The target is a plasmid stabilization system protein from Alphaproteobacteria: MKRPVVWAADATRDALNILSHIAEDDPDVAERIVDLIKAAGTSLGEIPTGRPGPVSGTFEKSLAPLPWILCYAVDDVPDEQRILILRVIHTARSWPKDAWPEQT

The starting binder was a nanobody, numbered here sequentially along its chain: QLQLVESGGGLVQAGGSMRLSCAASGTEFIYWMGWHRQAPGKQRELVARIGGGSTKYDDSVKGRFTISRDNTKNTVYLQMNSLKVEDTAVYYCAARTISISGEDYKKLYWGQGTQVTVSS

Backbone model:
Amino acid sequence: MKRPVVWAADATRDALNILSHIAEDDPDVAERIVDLIKAAGTSLGEIPTGRPGPVSGTFEKSLAPLPWILCYAVDDVPDEQRILILRVIHTARSWPKDAWPEQT
Amino acid sequence: QLQLVESGGGLVQAGGSMRLSCAASGTEFIYWMGWHRQAPGKQRELVARIGGGSTKYDDSVKGRFTISRDNTKNTVYLQMNSLKVEDTAVYYCAARTISISGEDYKKLYWGQGTQVTVSS
Repeated sequence: MKRPVVWAADATRDALNILSHIAEDDPDVAERIVDLIKAAGTSLGEIPTGRPGPVSGTFEKSLAPLPWILCYAVDDVPDEQRILILRVIHTARSWPKDAWPEQT
Repeated sequence: QLQLVESGGGLVQAGGSMRLSCAASGTEFIYWMGWHRQAPGKQRELVARIGGGSTKYDDSVKGRFTISRDNTKNTVYLQMNSLKVEDTAVYYCAARTISISGEDYKKLYWGQGTQVTVSS
């Protein structure tokens, strides 16, 4: 059974920032990359394939060969388990603890 | 949800100029706005778009048409100069929205179209 996938506000902002940054050079490539990011996030609802992240309770799914990682948590609410996508980060960035979003 | 309201259009002699406007109302994030046109018996084709940090023009209108956007009003303008008879078409405003959190995360909205007729 497929789990609901929820994008936190910070993750949505991360994805739109990636789109805007790449679109300065190539708008068609930017849209294609956002399509790939969206598809990767959606696939976590079917099979959550990430590795444990550096922050306790989080996981990371690599988007290789693209230089981004989806950071997510598995959120257990009554009667269902859901995937909460927390951030979309560049592979060279560390996860800042004090910037962890708690909301969807 | 997004609504597009077009204005402008009409009849103009070849060599003349015309300006189209399109205002977007709604709360969705607009990635780009622009115009397509459909001439009688032909497929709808891109004329110009603006957004995502760039502009794009069809080769047939480069140097003659200019697209611009007023982000404070969510309004896009198409200035059409040196009009030719082959520019005669219905011009449709279009807007692409992106919302990563929804299932239909990319949407394309269309205006009702405005007729531009260029007479010789």

Nothing was measured in the lab, so every structure and every effect on binding below is a model's prediction.

## Trial 1: Valine at 100

The first swap, p.Ile100Val in the binder's CDR3 loop, left predicted affinity about the same. Ile100 had rested against the target's Trp7, Thr12, Ala15 and Lys38. Valine, one carbon smaller, kept the backbone hydrogen bond to Lys38 but no longer packed against it. Nearby binder residues picked up contacts with target Val34, which may have compensated. The starting sequence remained the best design so far.

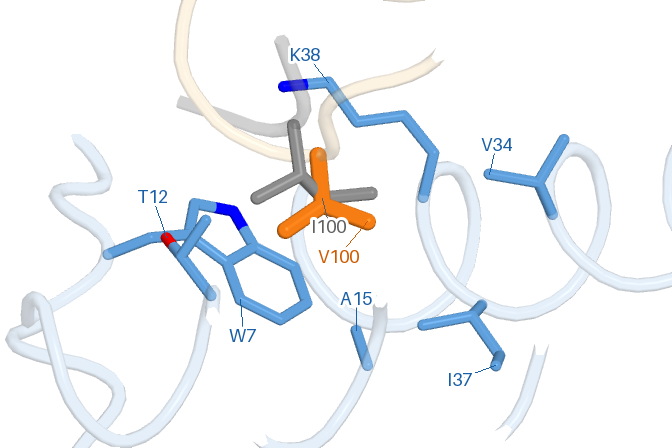
The p.Ile100Val swap near target Trp7, Thr12, Ala15 and Lys38, with the old side chain gray, the new one orange and target residues blue. Each close-up shows one of several predicted models, with close polar atoms joined by dashes; a bond that most other predictions lack is treated as absent in the text.

## Trial 2: Glutamate at 105

In CDR3, p.Tyr105Glu was predicted to destabilize the complex and was dropped. The tyrosine had lain against target Asp35 and Lys38 and hydrogen-bonded to Asp35. The variant could not be placed reliably, but trading a broad ring for a negative charge beside an aspartate would plausibly cost packing and add repulsion.

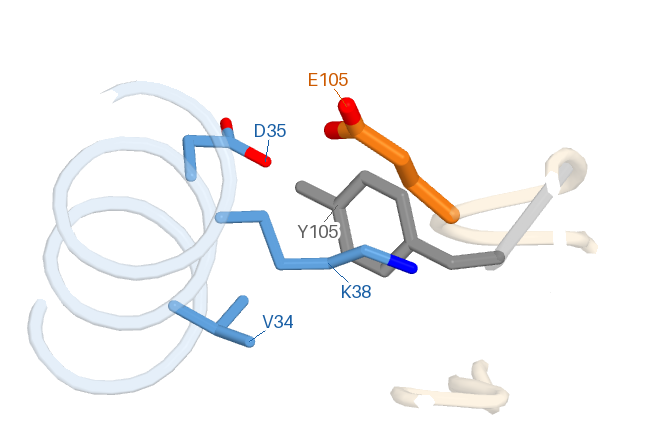
The site of p.Tyr105Glu, with target Val34, Asp35 and Lys38.

## Trial 3: Histidine at 96, arginine at 98

Together, the CDR3 swaps p.Arg96His and p.Ile98Arg lowered predicted affinity, and neither was kept. Binder Arg96 had formed a salt bridge with target Glu31, while Ile98 had touched target Leu19. No dependable structure emerged. A mostly uncharged histidine could have lost the bridge, and arginine may have suited the greasy leucine poorly, but the effects could not be separated.

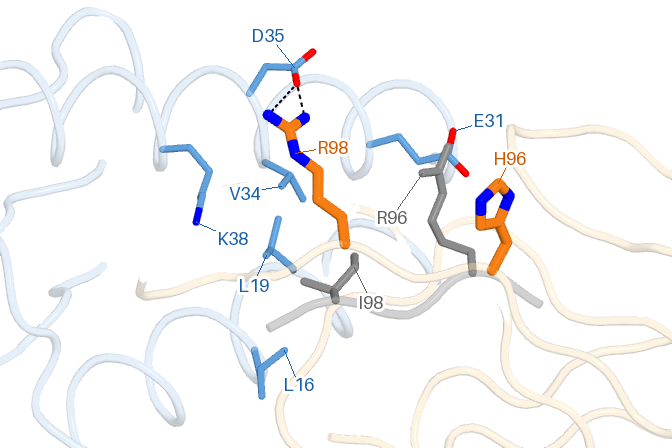
The p.Arg96His and p.Ile98Arg swaps, with target Leu16, Leu19, Glu31 and Val34.

## Trial 4: Tyrosine at 29

In CDR1, p.Phe29Tyr was predicted to be tolerated, with no real change in affinity. The ring still met target Leu16 and now also reached Ser20. Binder Tyr31 meanwhile exchanged its contact with target Leu19 for contacts with Ala30 and the Glu31 backbone. With no net benefit, phenylalanine stayed.

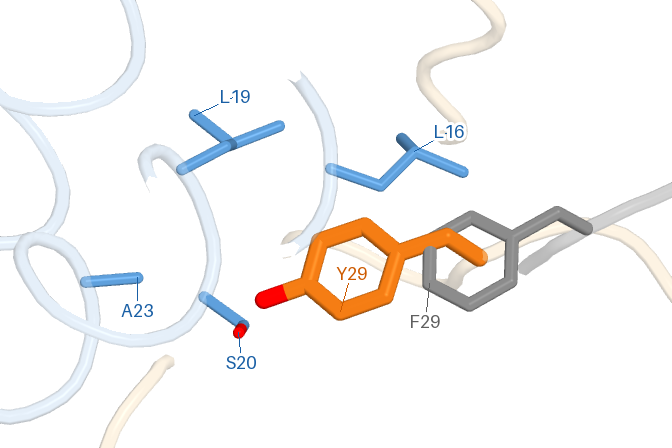
The p.Phe29Tyr swap beside target Leu16, Leu19, Ser20 and Ala23.

## Trial 5: Serine at 51

With p.Gly51Ser in CDR2, the nanobody was expected to be a stronger binder. Glycine had made no consistent contact, whereas serine settled against target Pro27, and binder Ile100 also reached target Ile37. A small side chain may have filled a gap while making the loop less flexible. This became the best design so far.

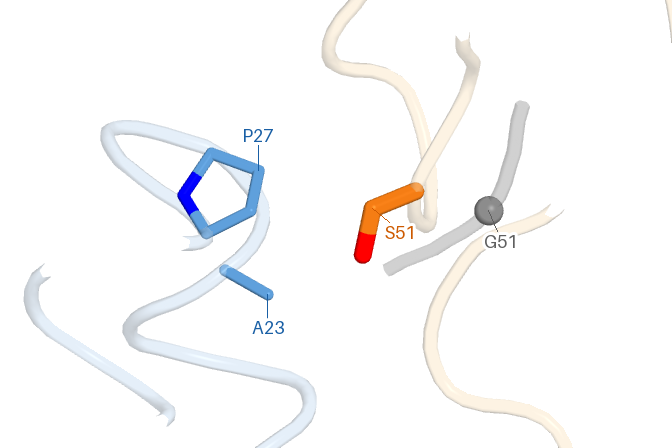
The p.Gly51Ser swap, with target Ala23 and Pro27.

## Trial 6: Phenylalanine at 98, tyrosine at 106

Combining p.Ile98Phe and p.Lys106Tyr in CDR3 was predicted to be damaging, so the pair was set aside. Phenylalanine added target Leu16 to the isoleucine's contacts with Leu19 and Val34. Tyrosine replaced the lysine's salt bridges to target Glu31 and Asp35 with hydrogen bonds and packing. Binder Ile100 also lost its hold on target Ala15 and Ile37, and its backbone bond to Lys38. Removing a positive charge from an acidic patch was one plausible cost.

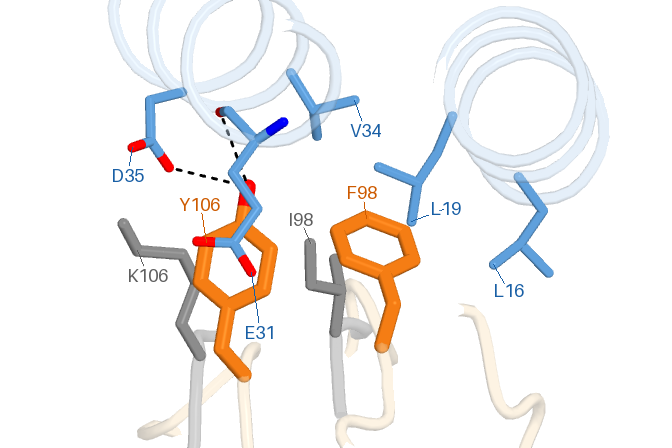
The p.Ile98Phe and p.Lys106Tyr swaps, with target Leu16, Leu19, Glu31, Val34 and Asp35.

## Trial 7: Tryptophan at 101

Predicted affinity was lower with p.Ser101Trp in CDR3, and serine was retained. It had touched target Trp7, and tryptophan added packing and a hydrogen bond with Thr12. Next door, however, binder Ile100 lost its contact with target Ile37 and its backbone bond to Lys38. The bulky ring may have made room for itself at its neighbor's expense.

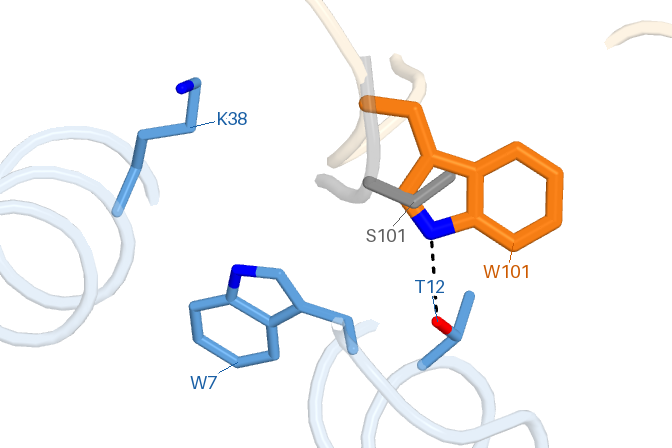
The p.Ser101Trp swap near target Trp7, Thr12 and Lys38.

## Trial 8: Tryptophan at 101, glutamine at 105

A variant carrying p.Ser101Trp and p.Tyr105Gln was expected to be a much weaker binder and went no further. The original residues had covered target Trp7, Asp35 and Lys38, but where their replacements sat was uncertain. The drop exceeded that for tryptophan alone, suggesting again that the binder's Tyr105 ring mattered.

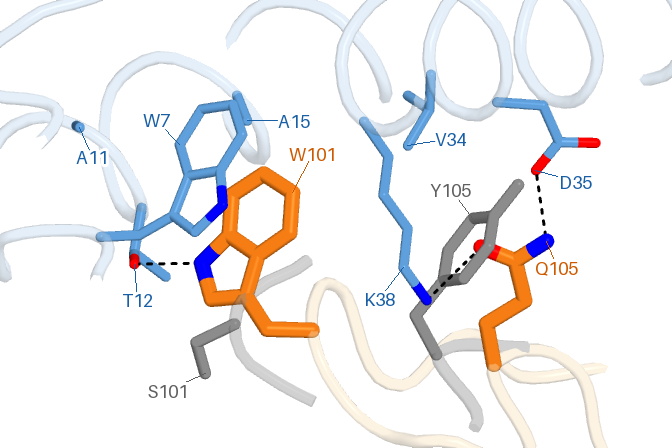
The p.Ser101Trp and p.Tyr105Gln swaps, with target Trp7, Thr12, Asp35 and Lys38.

## Trial 9: Aspartate at 51

The swap p.Ser51Asp was predicted to destabilize the complex and was rejected. Serine had leaned on target Pro27, and the aspartate variant gave no trustworthy arrangement to compare. Repulsion from the target's nearby Asp28 and Glu31 was a possible cause.

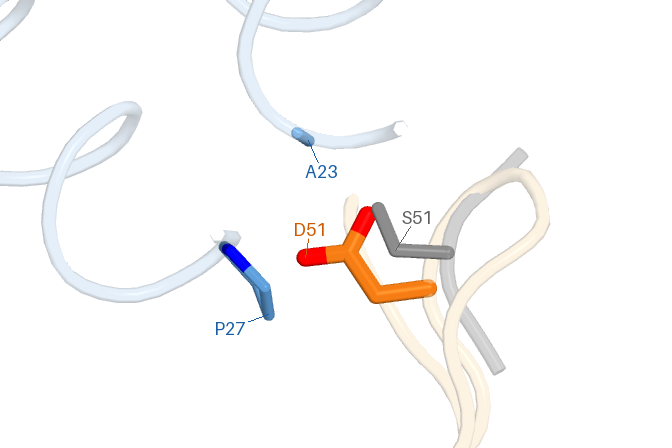
The site of p.Ser51Asp, with target Ala23 and Pro27.

## Trial 10: Arginine at 51, leucine at 98

Predicted affinity was far lower with p.Ser51Arg and p.Ile98Leu together, and both were discarded. Binder Ser51 had contacted target Pro27, and Ile98 had contacted target Leu19 and Val34. The new geometry was too uncertain to interpret, so this trial alone could not assign the loss to either swap.

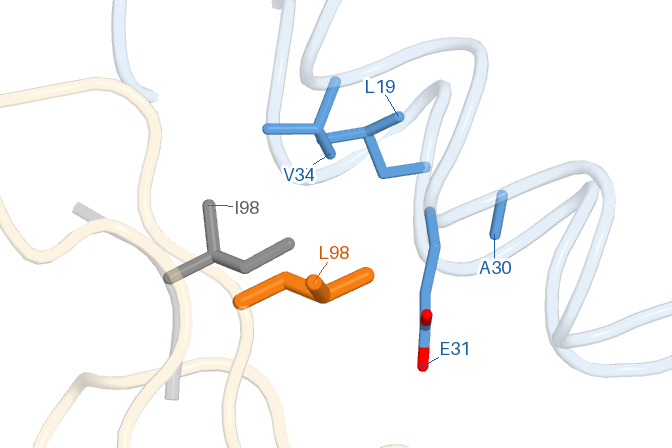
The p.Ile98Leu swap, with target Leu19, Ala30, Glu31 and Val34.

## Trial 11: Glycine at 51, leucine at 100

Pairing p.Ser51Gly with p.Ile100Leu was expected to give a weaker binder, leaving the best design so far unchanged. Glycine gave up target Pro27 and only grazed Glu24. Leucine held on to target Trp7 and Lys38 but lost Thr12, Ala15 and Ile37. Packing thinned at both sites, so either could have contributed.

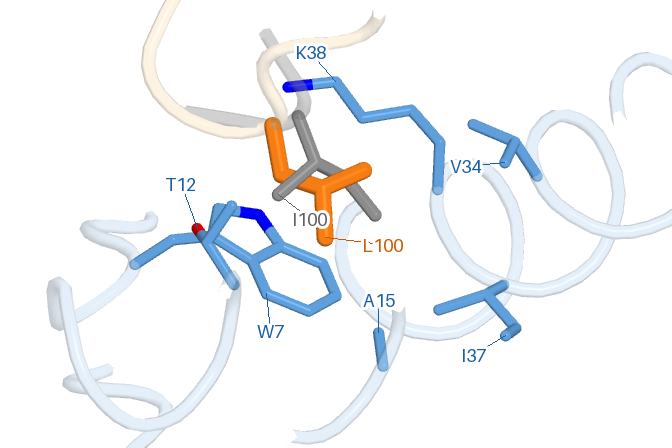
The p.Ile100Leu swap among target Trp7, Thr12, Ala15, Ile37 and Lys38.

## Trial 12: Arginine at 51

On its own, p.Ser51Arg left predicted affinity essentially unchanged and was not adopted. Arginine kept the contact with target Pro27 and formed salt bridges with Asp28 and Glu31. However, binder Arg49 lost its own bridge to Asp28, and binder Ile98 lost target Leu19, so gains and losses may have cancelled. The result pointed to leucine at 98, alone or combined with this arginine, as the problem in trial 10.

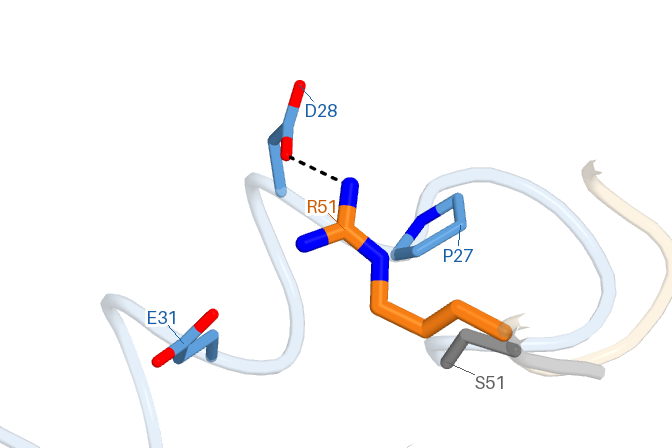
The p.Ser51Arg swap near target Pro27, Asp28 and Glu31, with the old binder laid onto the new pose.

## Trial 13: Phenylalanine at 98, aspartate at 102

The CDR3 swaps p.Ile98Phe and p.Gly102Asp were jointly predicted to stabilize the complex, and both entered the best design so far. Where isoleucine had reached target Leu19 and Val34, phenylalanine also covered Ala15 and Leu16, a nonpolar helical surface suited to a broad ring. Aspartate preserved glycine's backbone hydrogen bond to target Lys38 and put a negative charge near that lysine. Binder Trp32 and Ser51 also gained hydrogen bonds, to target Glu31 and the Ala23 backbone respectively. Neither swap was tested alone, so the credit belonged to the pair.

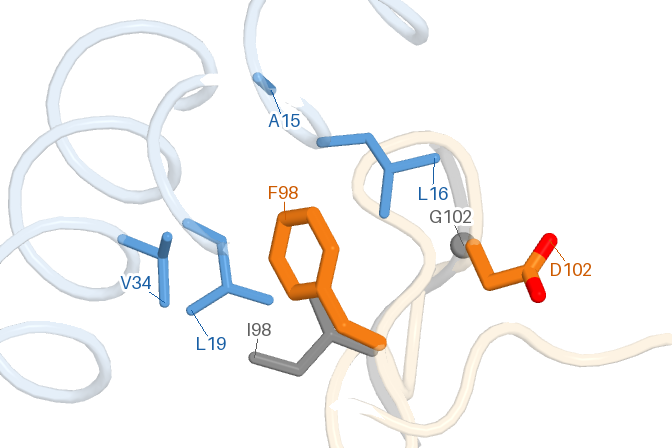
The p.Ile98Phe and p.Gly102Asp swaps, with target Ala15, Leu16, Leu19 and Val34.

## Trial 14: Aspartate at 53

In CDR2, p.Gly53Asp was predicted to be tolerated but brought no advantage, so glycine remained. Both residues merely brushed target Glu24, and the added charge found no partner. Elsewhere, binder Tyr105 gained hydrogen bonds to the target backbone, while binder Asp102 lost its bond to target Lys38.

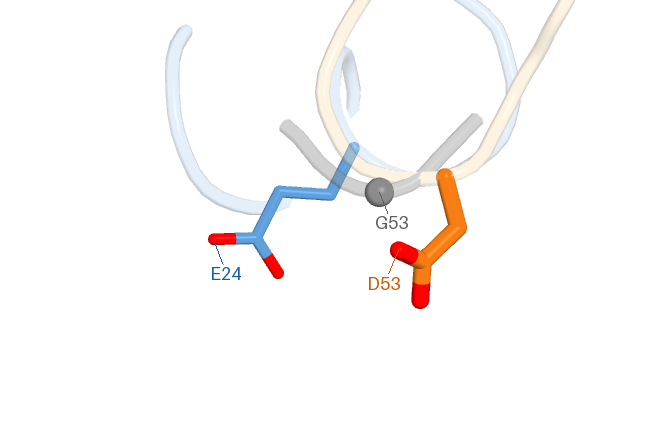
The p.Gly53Asp swap beside target Glu24.

## Trial 15: Leucine at 29

The CDR1 swap p.Phe29Leu was predicted to be severely damaging and was not kept. Leucine touched target Leu16 as phenylalanine had, and binder Lys56 even gained a salt bridge with target Asp28. The contacts did not explain the drop, although the earlier tolerance of tyrosine suggested a need for an aromatic ring.

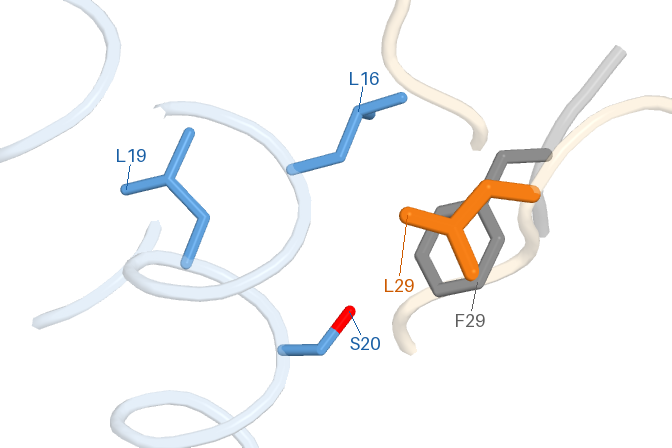
The p.Phe29Leu swap, with target Leu16, Leu19 and Ser20.

## Trial 16: Asparagine at 53

Predicted affinity was higher with p.Gly53Asn, which was carried forward. Glycine had hardly reached target Glu24, but asparagine made a backbone-to-backbone hydrogen bond with it and also bonded to Asp25. Unlike aspartate, asparagine is neutral and its side chain can donate hydrogen bonds, which probably suited this acidic stretch. Among other shifts, binder Phe29 gained contact with target Ser20, and binder Tyr31 with target Ala23.

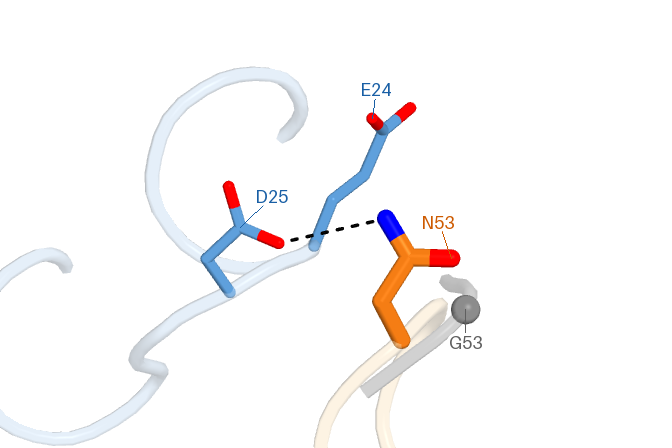
The p.Gly53Asn swap beside target Glu24 and Asp25.

## Trial 17: Aspartate at 99

In CDR3, p.Ser99Asp was predicted to be advantageous and joined the best design so far. Serine and aspartate each only skimmed target Thr12, so direct contacts offered no explanation. Binder Trp32 regained a hydrogen bond to target Glu31, and binder Asp102 traded a salt bridge with target Lys38 for a backbone bond. An indirect effect on loop shape was possible.

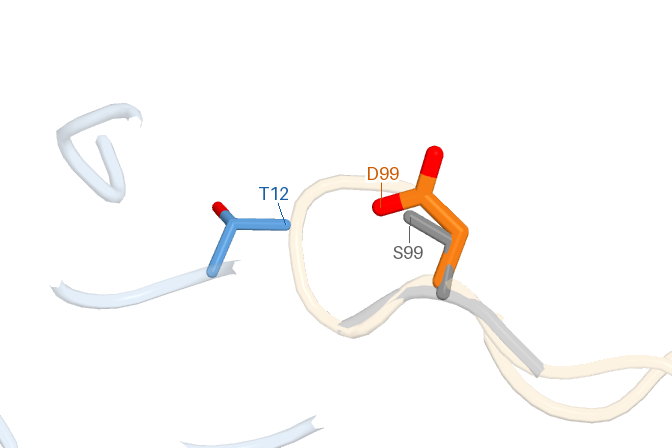
The p.Ser99Asp swap near target Thr12.

## Trial 18: Leucine at 100

Made alone, p.Ile100Leu was expected to give a far weaker binder, and isoleucine stayed. Leucine retained target Trp7, Ala15 and Lys38 but exchanged Thr12 for Val34. Binder Tyr31 lost target Leu19, and binder Trp32 lost its bond to target Glu31. Since valine had been tolerated in the starting design, the site may prefer side chains that branch next to the backbone, as valine and isoleucine do.

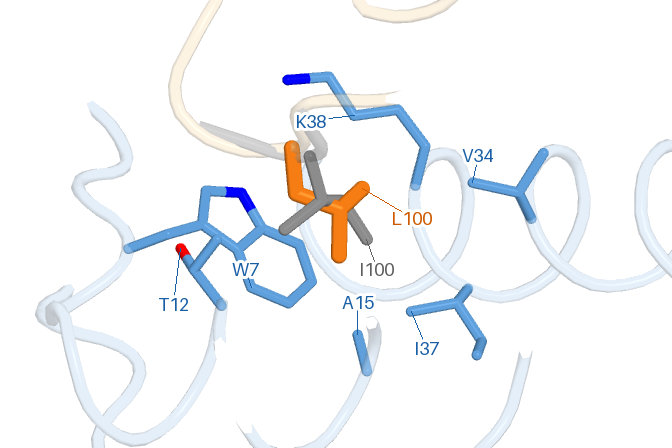
The p.Ile100Leu swap, with target Trp7, Thr12, Ala15, Val34 and Lys38.

## Trial 19: Tyrosine at 29 again

Repeated on the best design so far, p.Phe29Tyr left predicted affinity about level and was not retained. Tyrosine added target Leu19 to the existing contacts with Leu16 and Ser20. As before, either aromatic ring seemed to serve.

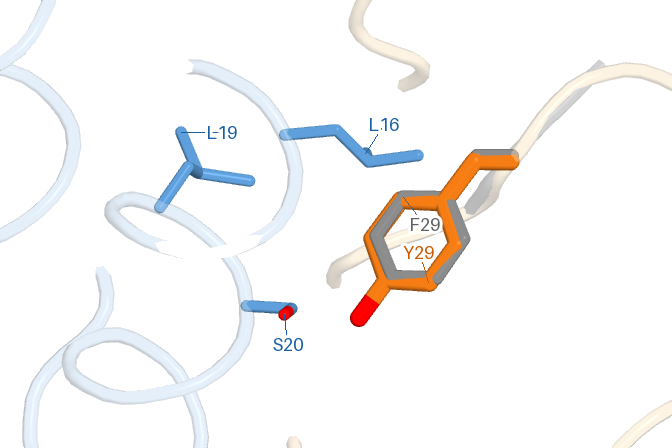
The p.Phe29Tyr swap near target Leu16, Leu19 and Ser20.

## What this target wants from a binder

The best design overall came from trial 17 and carried p.Gly51Ser, p.Gly53Asn, p.Ile98Phe, p.Ser99Asp and p.Gly102Asp. Its predicted affinity was far higher than that of the start, and its interface was modelled with confidence.

Its sequence was: QLQLVESGGGLVQAGGSMRLSCAASGTEFIYWMGWHRQAPGKQRELVARISGNSTKYDDSVKGRFTISRDNTKNTVYLQMNSLKVEDTAVYYCAARTFDISDEDYKKLYWGQGTQVTVSS

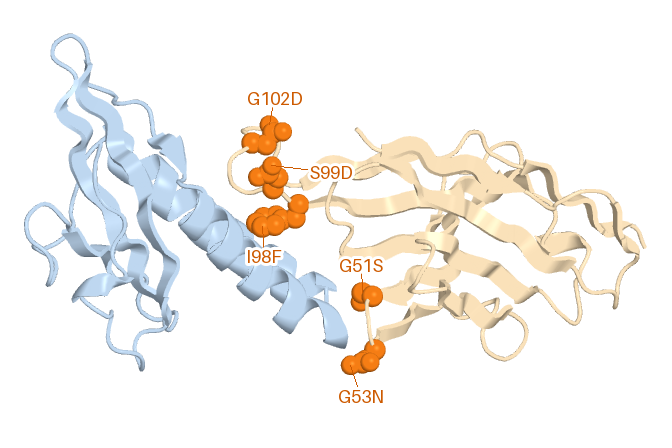
The whole final complex, with the target pale blue, the binder pale orange and side chains that differ from the start as orange spheres.

The predictions favor a binder that covers the target's helices with well-fitted nonpolar side chains. That means an aromatic ring at 29 against target Leu16, isoleucine or perhaps valine at 100 beside target Trp7 and Ala15, and tyrosine at 105 across target Asp35 and Lys38. Phenylalanine at 98, spanning target Leu16, Leu19 and Val34, is favored together with aspartate at 102.

Along the target's acidic surface, they favor hydrogen-bond donors and positive charges. Binder Arg49, Arg96 and Lys106 paired with target Asp28, Glu31 and Asp35 respectively, while binder Tyr31 and Trp32 bonded to Glu31. Serine suits position 51, asparagine suits 53 and, for less clear reasons, aspartate suits 99.

The predictions argue against leucine at 29 or 100, aspartate at 51, tryptophan at 101, and glutamate or probably glutamine at 105. Histidine at 96, arginine or leucine at 98 and tyrosine at 106 also look risky, though each was tried only alongside another swap.